# Review of a nanobody design against an acyl carrier protein

Target, an acyl carrier protein from Hyphomicrobiales: MSELQAAKAVLSRALFIPEAMIGDDADISAVKPMDSLAFESLVLEIERHLGVEFDVVRLIGVKSVRDLAAVLEKAG

Starting nanobody: QVKLEESGGGLVQAGGSLRLSCAASGRTFSILILGWFRQTPGKERELVAAIVISLGRIHYADSVKGRFTISRDNAKSTVYLQMNSLKPEDTAVYYCAAWTSIGLSLYWGPGTQVTVSS

Folding the sequences together gives this model.
């Protein structure tokens, strides 16, 4: 599974949006507004994907799906 | 948008302590992560400590663990950094930073100088 596919899968599960609706370079906040509940779900879905606790501060500055993919790559 | 204002910087001798404060105002409900970065001349800003607001999780850089403590007022979007056992290597401009849900935007305060003399 590529990092982009993993990022889309994580976002799809956290935001309840079909993976097909999420572009590789999409601005995450434009896909769906991120409230605190969605953010908490995103963290949990990332941790499920990685199989370990995730250092959430690595998300600081993430804007696009591609940015998230890069974070997942470095955390894996 | 979010506005951040730091206070508490200054000159201190090695082994001493300082407490930094950061008051956040504006759309503070949107803050996901609030914390502190620092920067020395010629280097990029580095994360020092942060709180993930909704989860209550706290992160420290390895270089400050056991010496620095981040905390916040649960009723307000104000964060504190208690810096103990200061070393000359801690000399830097300390910036408050907020990463927000609206636009996934990152906001910075103007910074406060901390100088630790040997």
């Amino acid at each position: 599974m590529s990092e982009l596919q993993a990022a889309k899968a994580v976002l799809s599960r956290a935001l309840f949006i079909p993976e097909a609706m999420i572009g590789d370079d999409a601005d995450i906040s434009a896909v769906k507004p991120m409230d605190s509940l969605a953010f908490e779900s995103l963290v949990l879905e990332i941790e499920r994907h990685l199989g370990v606790e995730f250092d959430v501060v690595r998300l600081i500055g993430v804007k696009s799906v591609r940015d998230l993919a890069a974070v997942l790559e470095k955390a894996g | 948008q979010v506005k951040l204002e730091e206070s508490g910087g200054g000159l201190v001798q090695a082994g001493g302590s300082l407490r930094l404060s950061c008051a956040a105002s504006g759309r503070t409900f949107s803050i996901l992560i609030l914390g502190w970065f620092r920067q020395t001349p010629g280097k990029e800003r580095e994360l020092v400590a942060a709180i993930v607001i909704s989860l209550g999780r706290i992160h420290y850089a390895d270089s400050v663990k056991g010496r620095f403590t981040i905390s916040r007022d649960n009723a307000k979007s104000t964060v504190y950094l208690q810096m103990n056992s200061l070393k000359p290597e801690d000399t830097a401009v300390y910036y408050c930073a907020a990463w927000t849900s609206i636009g996934l935007s990152l906001y910075w305060g103007p910074g406060t100088q901390v100088t630790v003399s040997s």

The site was a largely helical face of the target, with hydrophobic Ile28, Met34, Phe39, Val56, Leu59 and Ile60 bordered by acidic Glu40, Glu47, Glu53 and Asp55, and by Lys63. All three of the binder's complementarity-determining loops (CDRs) touched it. Numbering runs sequentially along each chain and follows no antibody scheme.

All structures were computed, and every verdict on binding is a prediction from a modeled interface, not a measurement. Each candidate was built on the current lead, initially the starting nanobody. Substitutions always refer to the binder.

## 1. T28I and W99P

The binder's Thr28 had no steady contact, while its Trp99 in CDR3 lay against target Phe39 and the stretch from Leu59 to Val62. Computed binding for this pair was far weaker. No reliable pose emerged. Proline restricts the backbone and may have distorted the base of CDR3, although its effect was not isolated.

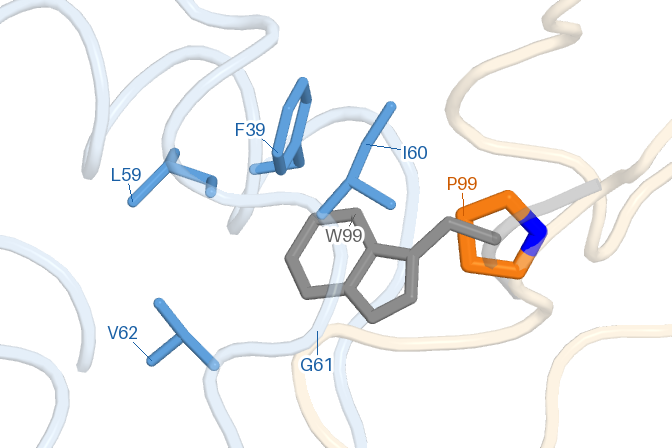
W99P is shown near target Phe39 and Leu59 to Val62, with the old side chain gray, the new one orange and target residues blue. In every panel, a dashed line is a polar contact in that particular model; the text counts only contacts that most of the models share.

## 2. L32I, V52P, S54T and S105R

The binder's Leu32 touched target Phe39, and its Val52 touched Phe39 and Val56. Its Ser54 hydrogen-bonded to target Glu40, and Ser105 grazed Lys63. Following these substitutions, the binder was predicted to bind more weakly.

Ile32 still reached the target's Phe39, but Pro52 kept only Val56, and Thr54 and Arg105 found no steady partner. The binder's Arg57 also lost its salt bridge to target Glu47, suggesting that CDR2 had shifted.

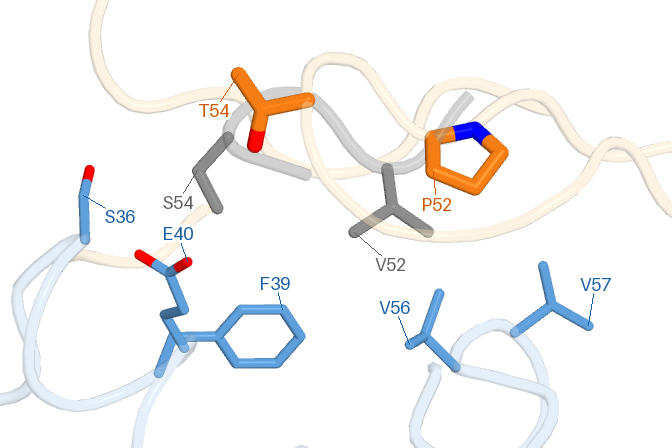
V52P and S54T are shown with target Phe39, Glu40 and Val56.

## 3. R57Y, S101V, L104A and L106I

The binder's Arg57 formed salt bridges with target Glu47 and Glu53, and its Ser101 hydrogen-bonded to the Met34 backbone. Its Leu104 touched target Ile28 and Lys63, and Leu106 touched Ile60. This variant sharply reduced predicted binding relative to the current lead. It could not be placed confidently. Losing a positive charge beside two glutamates was one plausible cost among several.

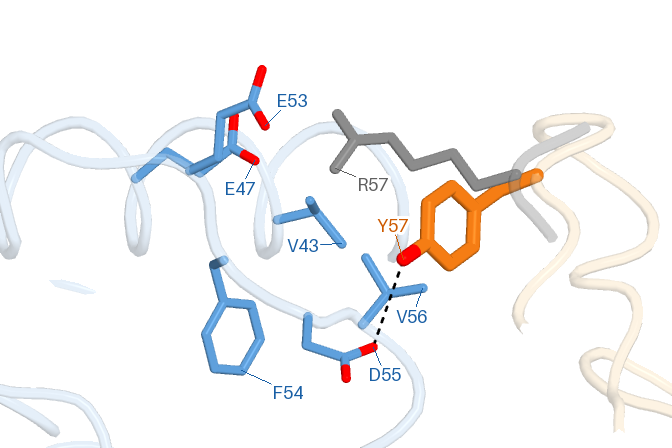
R57Y is shown with target Val43, Glu47, Glu53 and Val56.

## 4. L32I and L104F

The binder's Leu32 rested on target Phe39, and its Leu104 on Ile28 and Lys63. For this pair, the model expected binding to fall. Ile32 kept its partner, while Phe104 traded target Lys63 for Met34. The binder's Ser54 left target Glu40, so the bulkier ring may have tilted the whole binder.

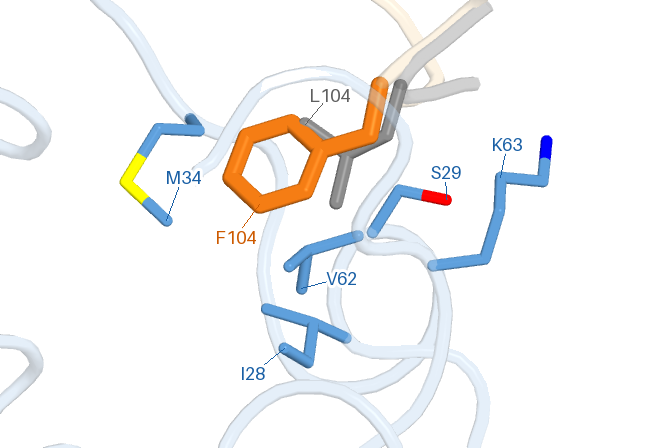
L104F is shown with target Ile28, Met34 and Lys63.

## 5. L32D and S54L

The binder's Leu32 covered target Phe39, and its Ser54 hydrogen-bonded to Glu40. Against the target, this form was predicted to perform far worse than the current lead. Both new residues reached target Ser36, Asp32 through a hydrogen bond, but Leu54 did not touch Glu40. Asp32 also stayed against target Phe39, where shielding a charge from water was probably costly.

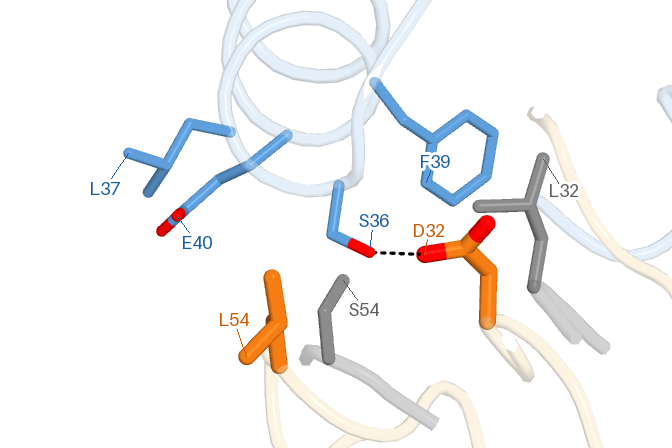
S54L and L32D are shown with target Ser36, Phe39 and Glu40.

## 6. S54P and L55E

In CDR2, Ser54 hydrogen-bonded to target Glu40, and Leu55 lay across Glu40 and Val43. The computed result was much weaker binding. Pro54 touched target Ser36 instead, while Glu55 lost the Val43 contact and sat close to Glu40. Repulsion between the two carboxylates probably contributed.

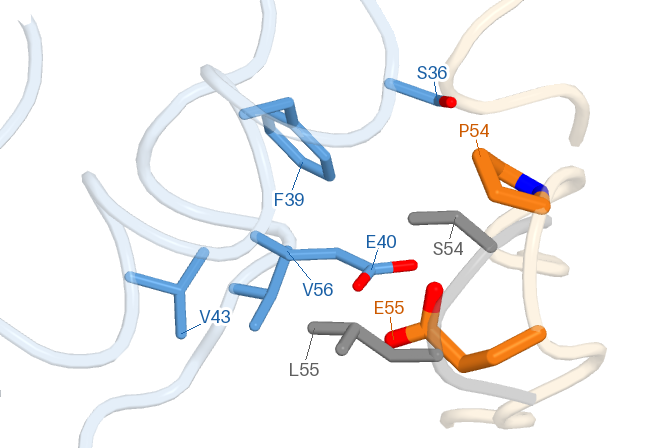
S54P and L55E are shown with target Ser36, Glu40 and Val43.

## 7. L104F and L106A

In CDR3, Leu104 contacted target Ile28 and Lys63, and Leu106 covered Ile60. Following these substitutions, the binder was expected to bind far more weakly. Its pose was unresolved. The drop exceeded that of the earlier Phe104 candidate, hinting that alanine was too short to cover the target's Ile60.

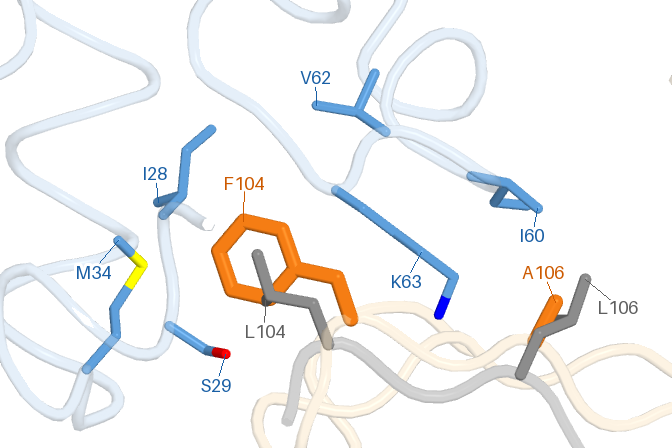
L104F and L106A are shown with target Ile28, Ile60 and Lys63.

## 8. L32V and I102L

The binder's Leu32 touched target Phe39, while its Ile102 had no steady partner. The variant improved predicted binding and became the current lead.

Val32 touched target Ser36 and Phe39. Leu102 settled against target Pro33 and Met34 and made a backbone-to-backbone hydrogen bond with the latter, while the binder's Leu104 backbone bonded to target Lys63. Closer engagement of CDR3 seemingly outweighed the loss of the hydrogen bond from the binder's Ser54 to target Glu40.

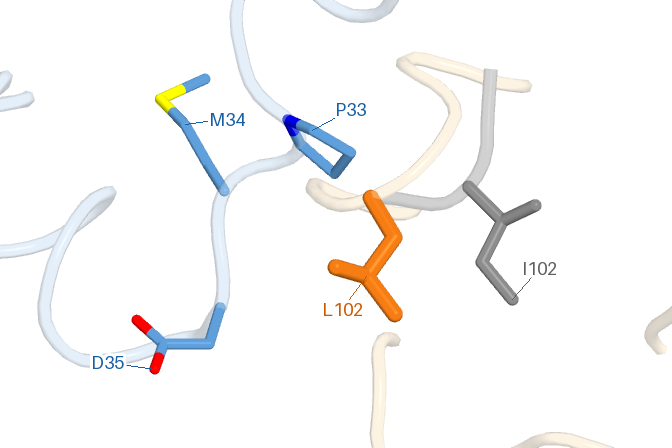
I102L is shown with target Pro33, Met34 and Asp35.

## 9. I33L and L104F

The binder's Ile33 touched target Val56 and Ile60. Its Leu104 lay against target Ile28, Ser29 and Lys63, keeping the backbone bond to Lys63. For this pair, the model expected binding to fall steeply.

Leu33 retained only target Ile60. Phe104 reached target Ile28, Met34 and Val62, but the binder's Leu102 lost its Pro33 contact and its Met34 hydrogen bond. The ring may have crowded its neighbor out of position.

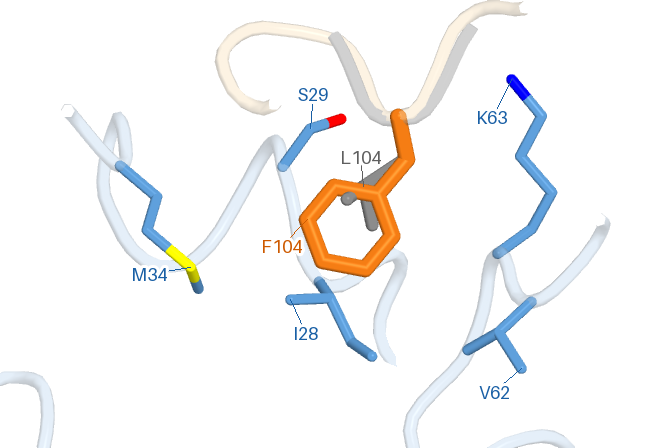
L104F is shown with target Ile28, Met34, Val62 and Lys63.

## 10. S54L and L104Y

The binder's Ser54 rested against target Glu40, and its Leu104 against Ile28, Ser29 and Lys63. This form was predicted to perform far worse than the current lead. No dependable pose was found. The result fitted a poor tolerance for rings at binder position 104, although Leu54 had also appeared in an earlier large loss.

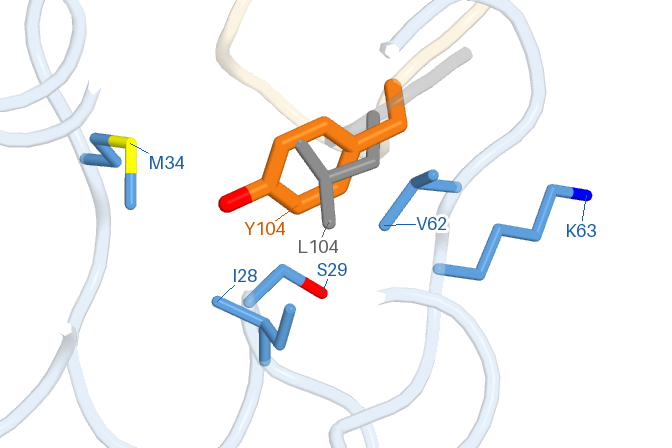
L104Y is shown with target Ile28, Ser29, Met34 and Lys63.

## 11. W99L and L104V

The binder's Trp99 covered target Phe39, Leu59 and Ile60, and its Leu104 contacted Ile28, Ser29 and Lys63. Computed binding was tighter, and this candidate became the current lead.

Leu99 made no steady contact, and Val104 only brushed the target. The binder's Leu102, however, now sat among target Ile28, Met34, Phe39, Leu42, Leu59 and Val62. Shrinking the surrounding side chains apparently let it enter this hydrophobic pocket, though the two substitutions were not tested separately.

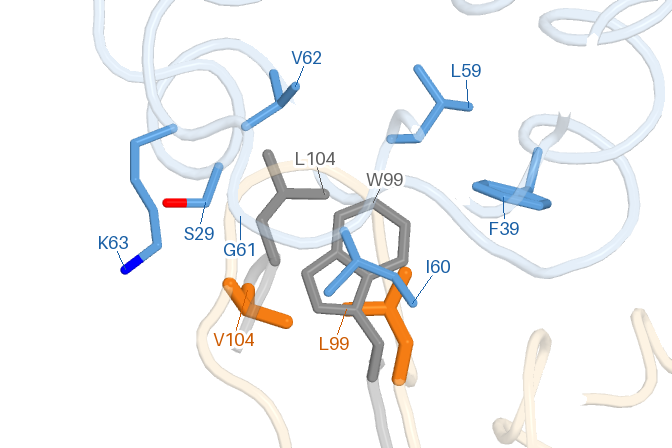
L104V and W99L are shown with target Phe39, Leu59, Ile60, Val62 and Lys63.

## 12. S54K and S105D

The binder's Ser54 grazed target Phe39 and Glu40, and its Ser105 hydrogen-bonded to Lys63. Following these substitutions, the binder was predicted to bind about as strongly as before, and neither was kept. Asp105 formed a salt bridge with target Lys63, while Lys54 touched Ser36 without pairing with Glu40. Exchanging a hydrogen bond for a surface salt bridge may have gained little, since water competes for both.

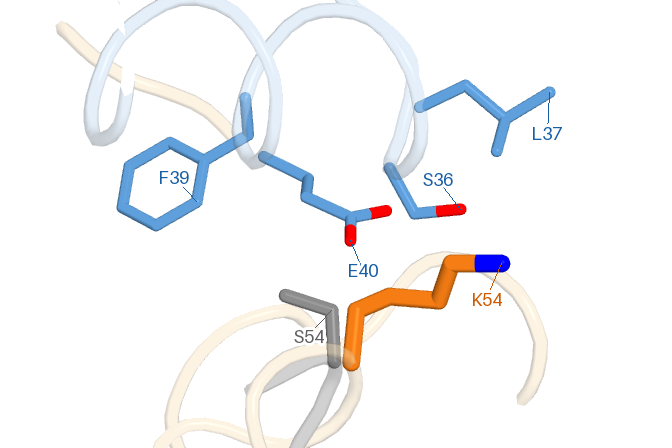
S54K is shown with target Ser36, Phe39 and Glu40.

## 13. S54A, R57L, G103S and L106Y

The binder's Ser54 skimmed target Phe39 and Glu40, and its Arg57 paired with Glu47 and Glu53. Its Gly103 made a backbone hydrogen bond with target Val62, and Leu106 covered Ile60. The variant greatly reduced predicted binding. It had no trustworthy pose. Leucine could not replace the arginine's salt bridges, but any of the other changes may have added to the loss.

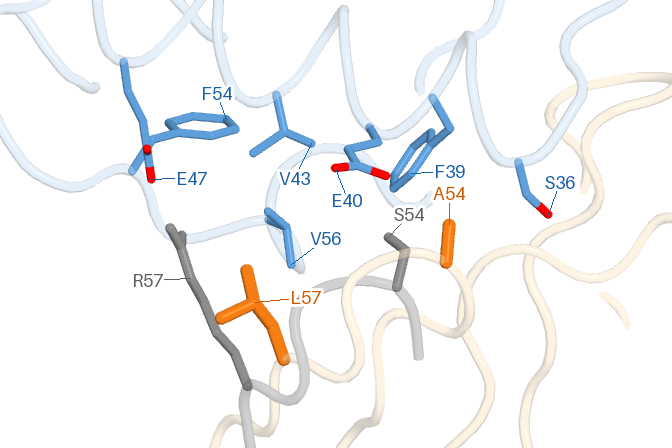
R57L and S54A are shown with target Glu40, Val43, Glu47 and Val56.

## 14. S101D, V104I, S105G and L106F

The binder's Ser101 and Ser105 hydrogen-bonded to the target's Met34 backbone and Lys63, respectively. Its Val104 lightly touched target Ser29, Val62 and Lys63, and Leu106 met Ile60. For this set, the model expected binding to drop sharply. The pose was uncertain, leaving no contacts to explain the result. Removing both serine hydroxyls while adding bulk may have unseated CDR3.

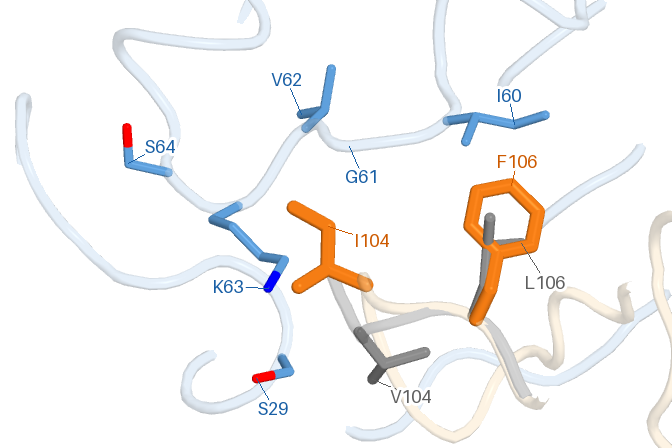
V104I and L106F, laid onto the earlier design's pose, are shown with target Ser29, Ile60, Val62 and Lys63.

## 15. L55A, L102F, G103Q and L106F

The binder's Leu55 touched target Glu40 and Val43, and its Leu102 occupied the pocket. Its Gly103 bonded to the target's Val62 backbone, and Leu106 covered Ile60. This form was predicted to perform far worse than the current lead. The model could not settle on a pose. Phenylalanine may have overfilled the pocket, or the turn may have needed glycine's flexibility.

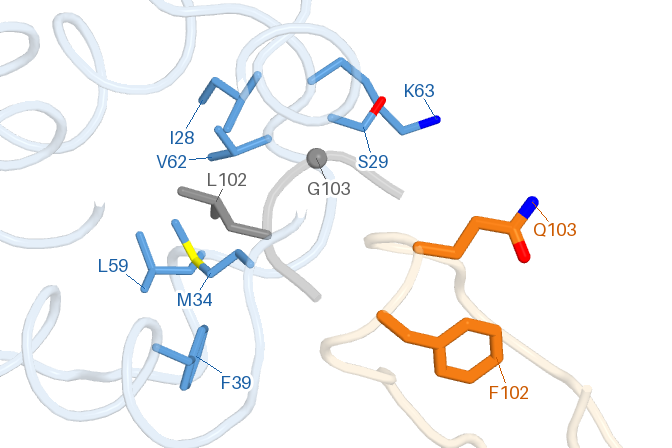
L102F and G103Q, laid onto the earlier design's pose, are shown with target Ile28, Met34, Phe39, Leu59 and Val62.

## 16. L55Y and L102V

The binder's Leu55 spanned target Glu40 and Val43, while its Leu102 sat in the pocket. Computed binding was far weaker. Val102 kept the same pocket partners, whereas Tyr55 lost target Val43, and the binder's Ser101 lost its bond to the target's Met34 backbone. A poorly fitting tyrosine seemed the likelier cause.

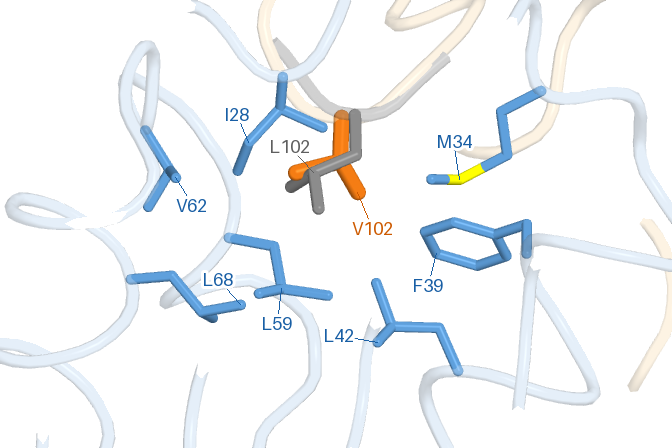
L102V is shown with target Ile28, Met34, Phe39, Leu42, Leu59 and Val62.

## 17. V32L and L102I

The binder's Val32 touched target Ser36 and Phe39, and its Leu102 filled the pocket. Following this pair, predicted binding was about as strong as before, so the current lead stayed. Leu32 kept the same partners, and Ile102 gave up only target Leu42. Both positions appeared to tolerate some variation in aliphatic shape.

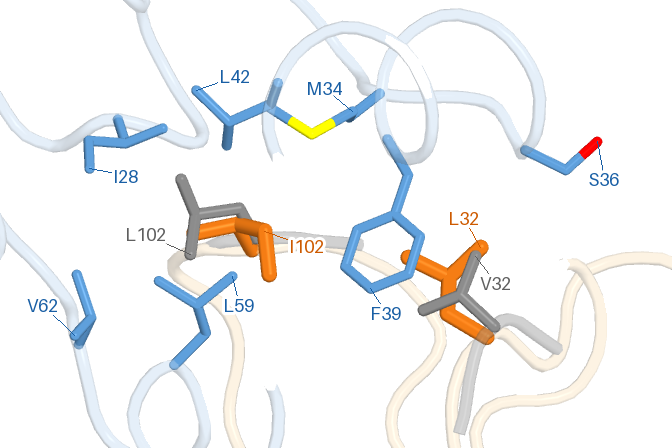
L102I and V32L are shown with target Ile28, Met34, Ser36, Phe39 and Leu42.

## 18. H59L and S105W

The binder's His59 hydrogen-bonded to target Asp55 and touched Val57, while its Ser105 bonded to Lys63. The variant cut predicted binding severely. No convincing pose was obtained. Leucine cannot hydrogen-bond through its side chain, and tryptophan is a poor partner for accepting a lysine's hydrogen bond, so both polar contacts were probably forfeited.

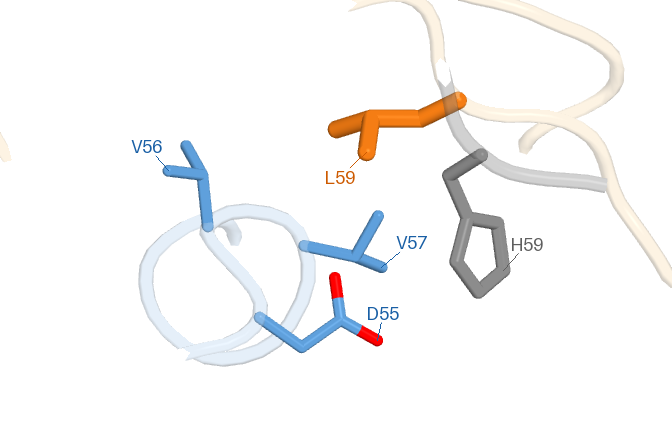
H59L is shown with target Asp55, Val56 and Val57.

## 19. V32L, V52I, T100V and L102V

The binder's Val32 touched target Ser36 and Phe39, and its Val52 touched Val56. Its Thr100 grazed target Met34, and Leu102 occupied the pocket. For this set, the model expected binding to rise, and the candidate became the current lead.

Ile52 reached target Phe39 as well as Val56, while Leu32 and Val100 kept their predecessors' contacts. Val102 retained target Ile28, Met34, Phe39 and Val62 but lost Leu42 and Leu59. Fuller coverage of Phe39 may have helped, though no substitution was isolated. The gain also supported Tyr55 as the main liability in candidate 16.

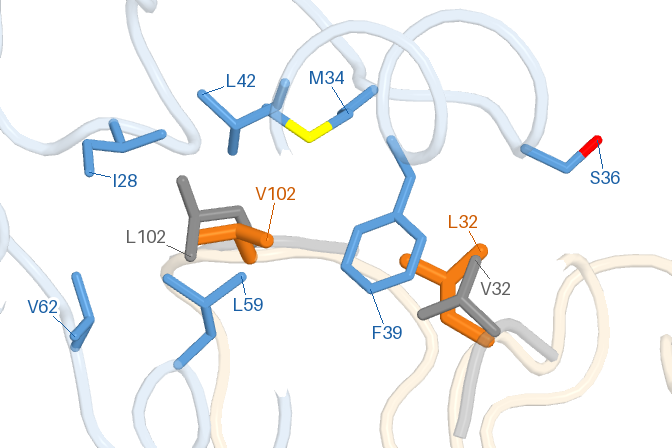
L102V and V32L are shown with target Ile28, Met34, Ser36, Phe39 and Val62.

## The final design and what the target wants

Candidate 19 was the best overall, with a confidently modeled interface and far better predicted binding than the start. It carried V52I, W99L, T100V, I102V and L104V, with position 32 back at leucine.

Final nanobody: QVKLEESGGGLVQAGGSLRLSCAASGRTFSILILGWFRQTPGKERELVAAIIISLGRIHYADSVKGRFTISRDNAKSTVYLQMNSLKPEDTAVYYCAALVSVGVSLYWGPGTQVTVSS

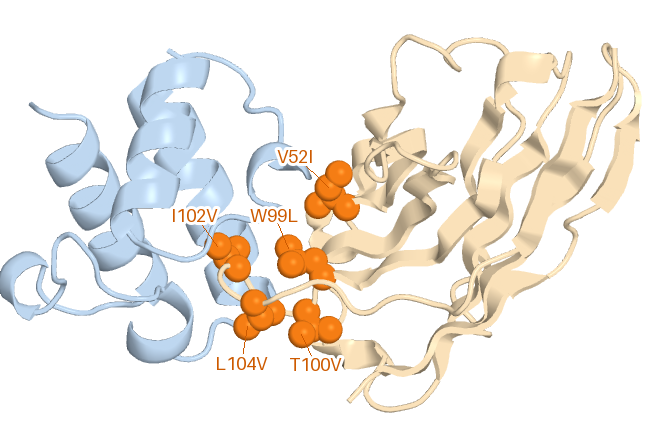
The whole final complex is shown with the target pale blue, the binder pale orange and side chains that differ from the start as orange spheres.

The predictions favored an aliphatic side chain (valine, leucine or isoleucine) at binder position 102, seated among target Ile28, Met34, Phe39 and Val62, with Leu99 and Val104 apparently leaving it room. They also favored aliphatic cover around that pocket: the binder's Leu32, Ile33 and Ile52 on target Phe39, its Leu55 on Val43, and its Leu106 on Ile60.

At the polar rim, the favored design kept the binder's Arg57 against target Glu47 and Glu53, and its His59 against Asp55. Its Gly103 bonded to the target's Val62 backbone, and a small hydrogen-bond acceptor at binder position 105 suited target Lys63.

The predictions disfavored aromatic rings at binder positions 55, 102, 104 and 106, acidic side chains beside target Phe39 or Glu40, and proline at binder positions 52, 54 and 99. Every candidate changed several residues at once, so these preferences remain inferences from combinations.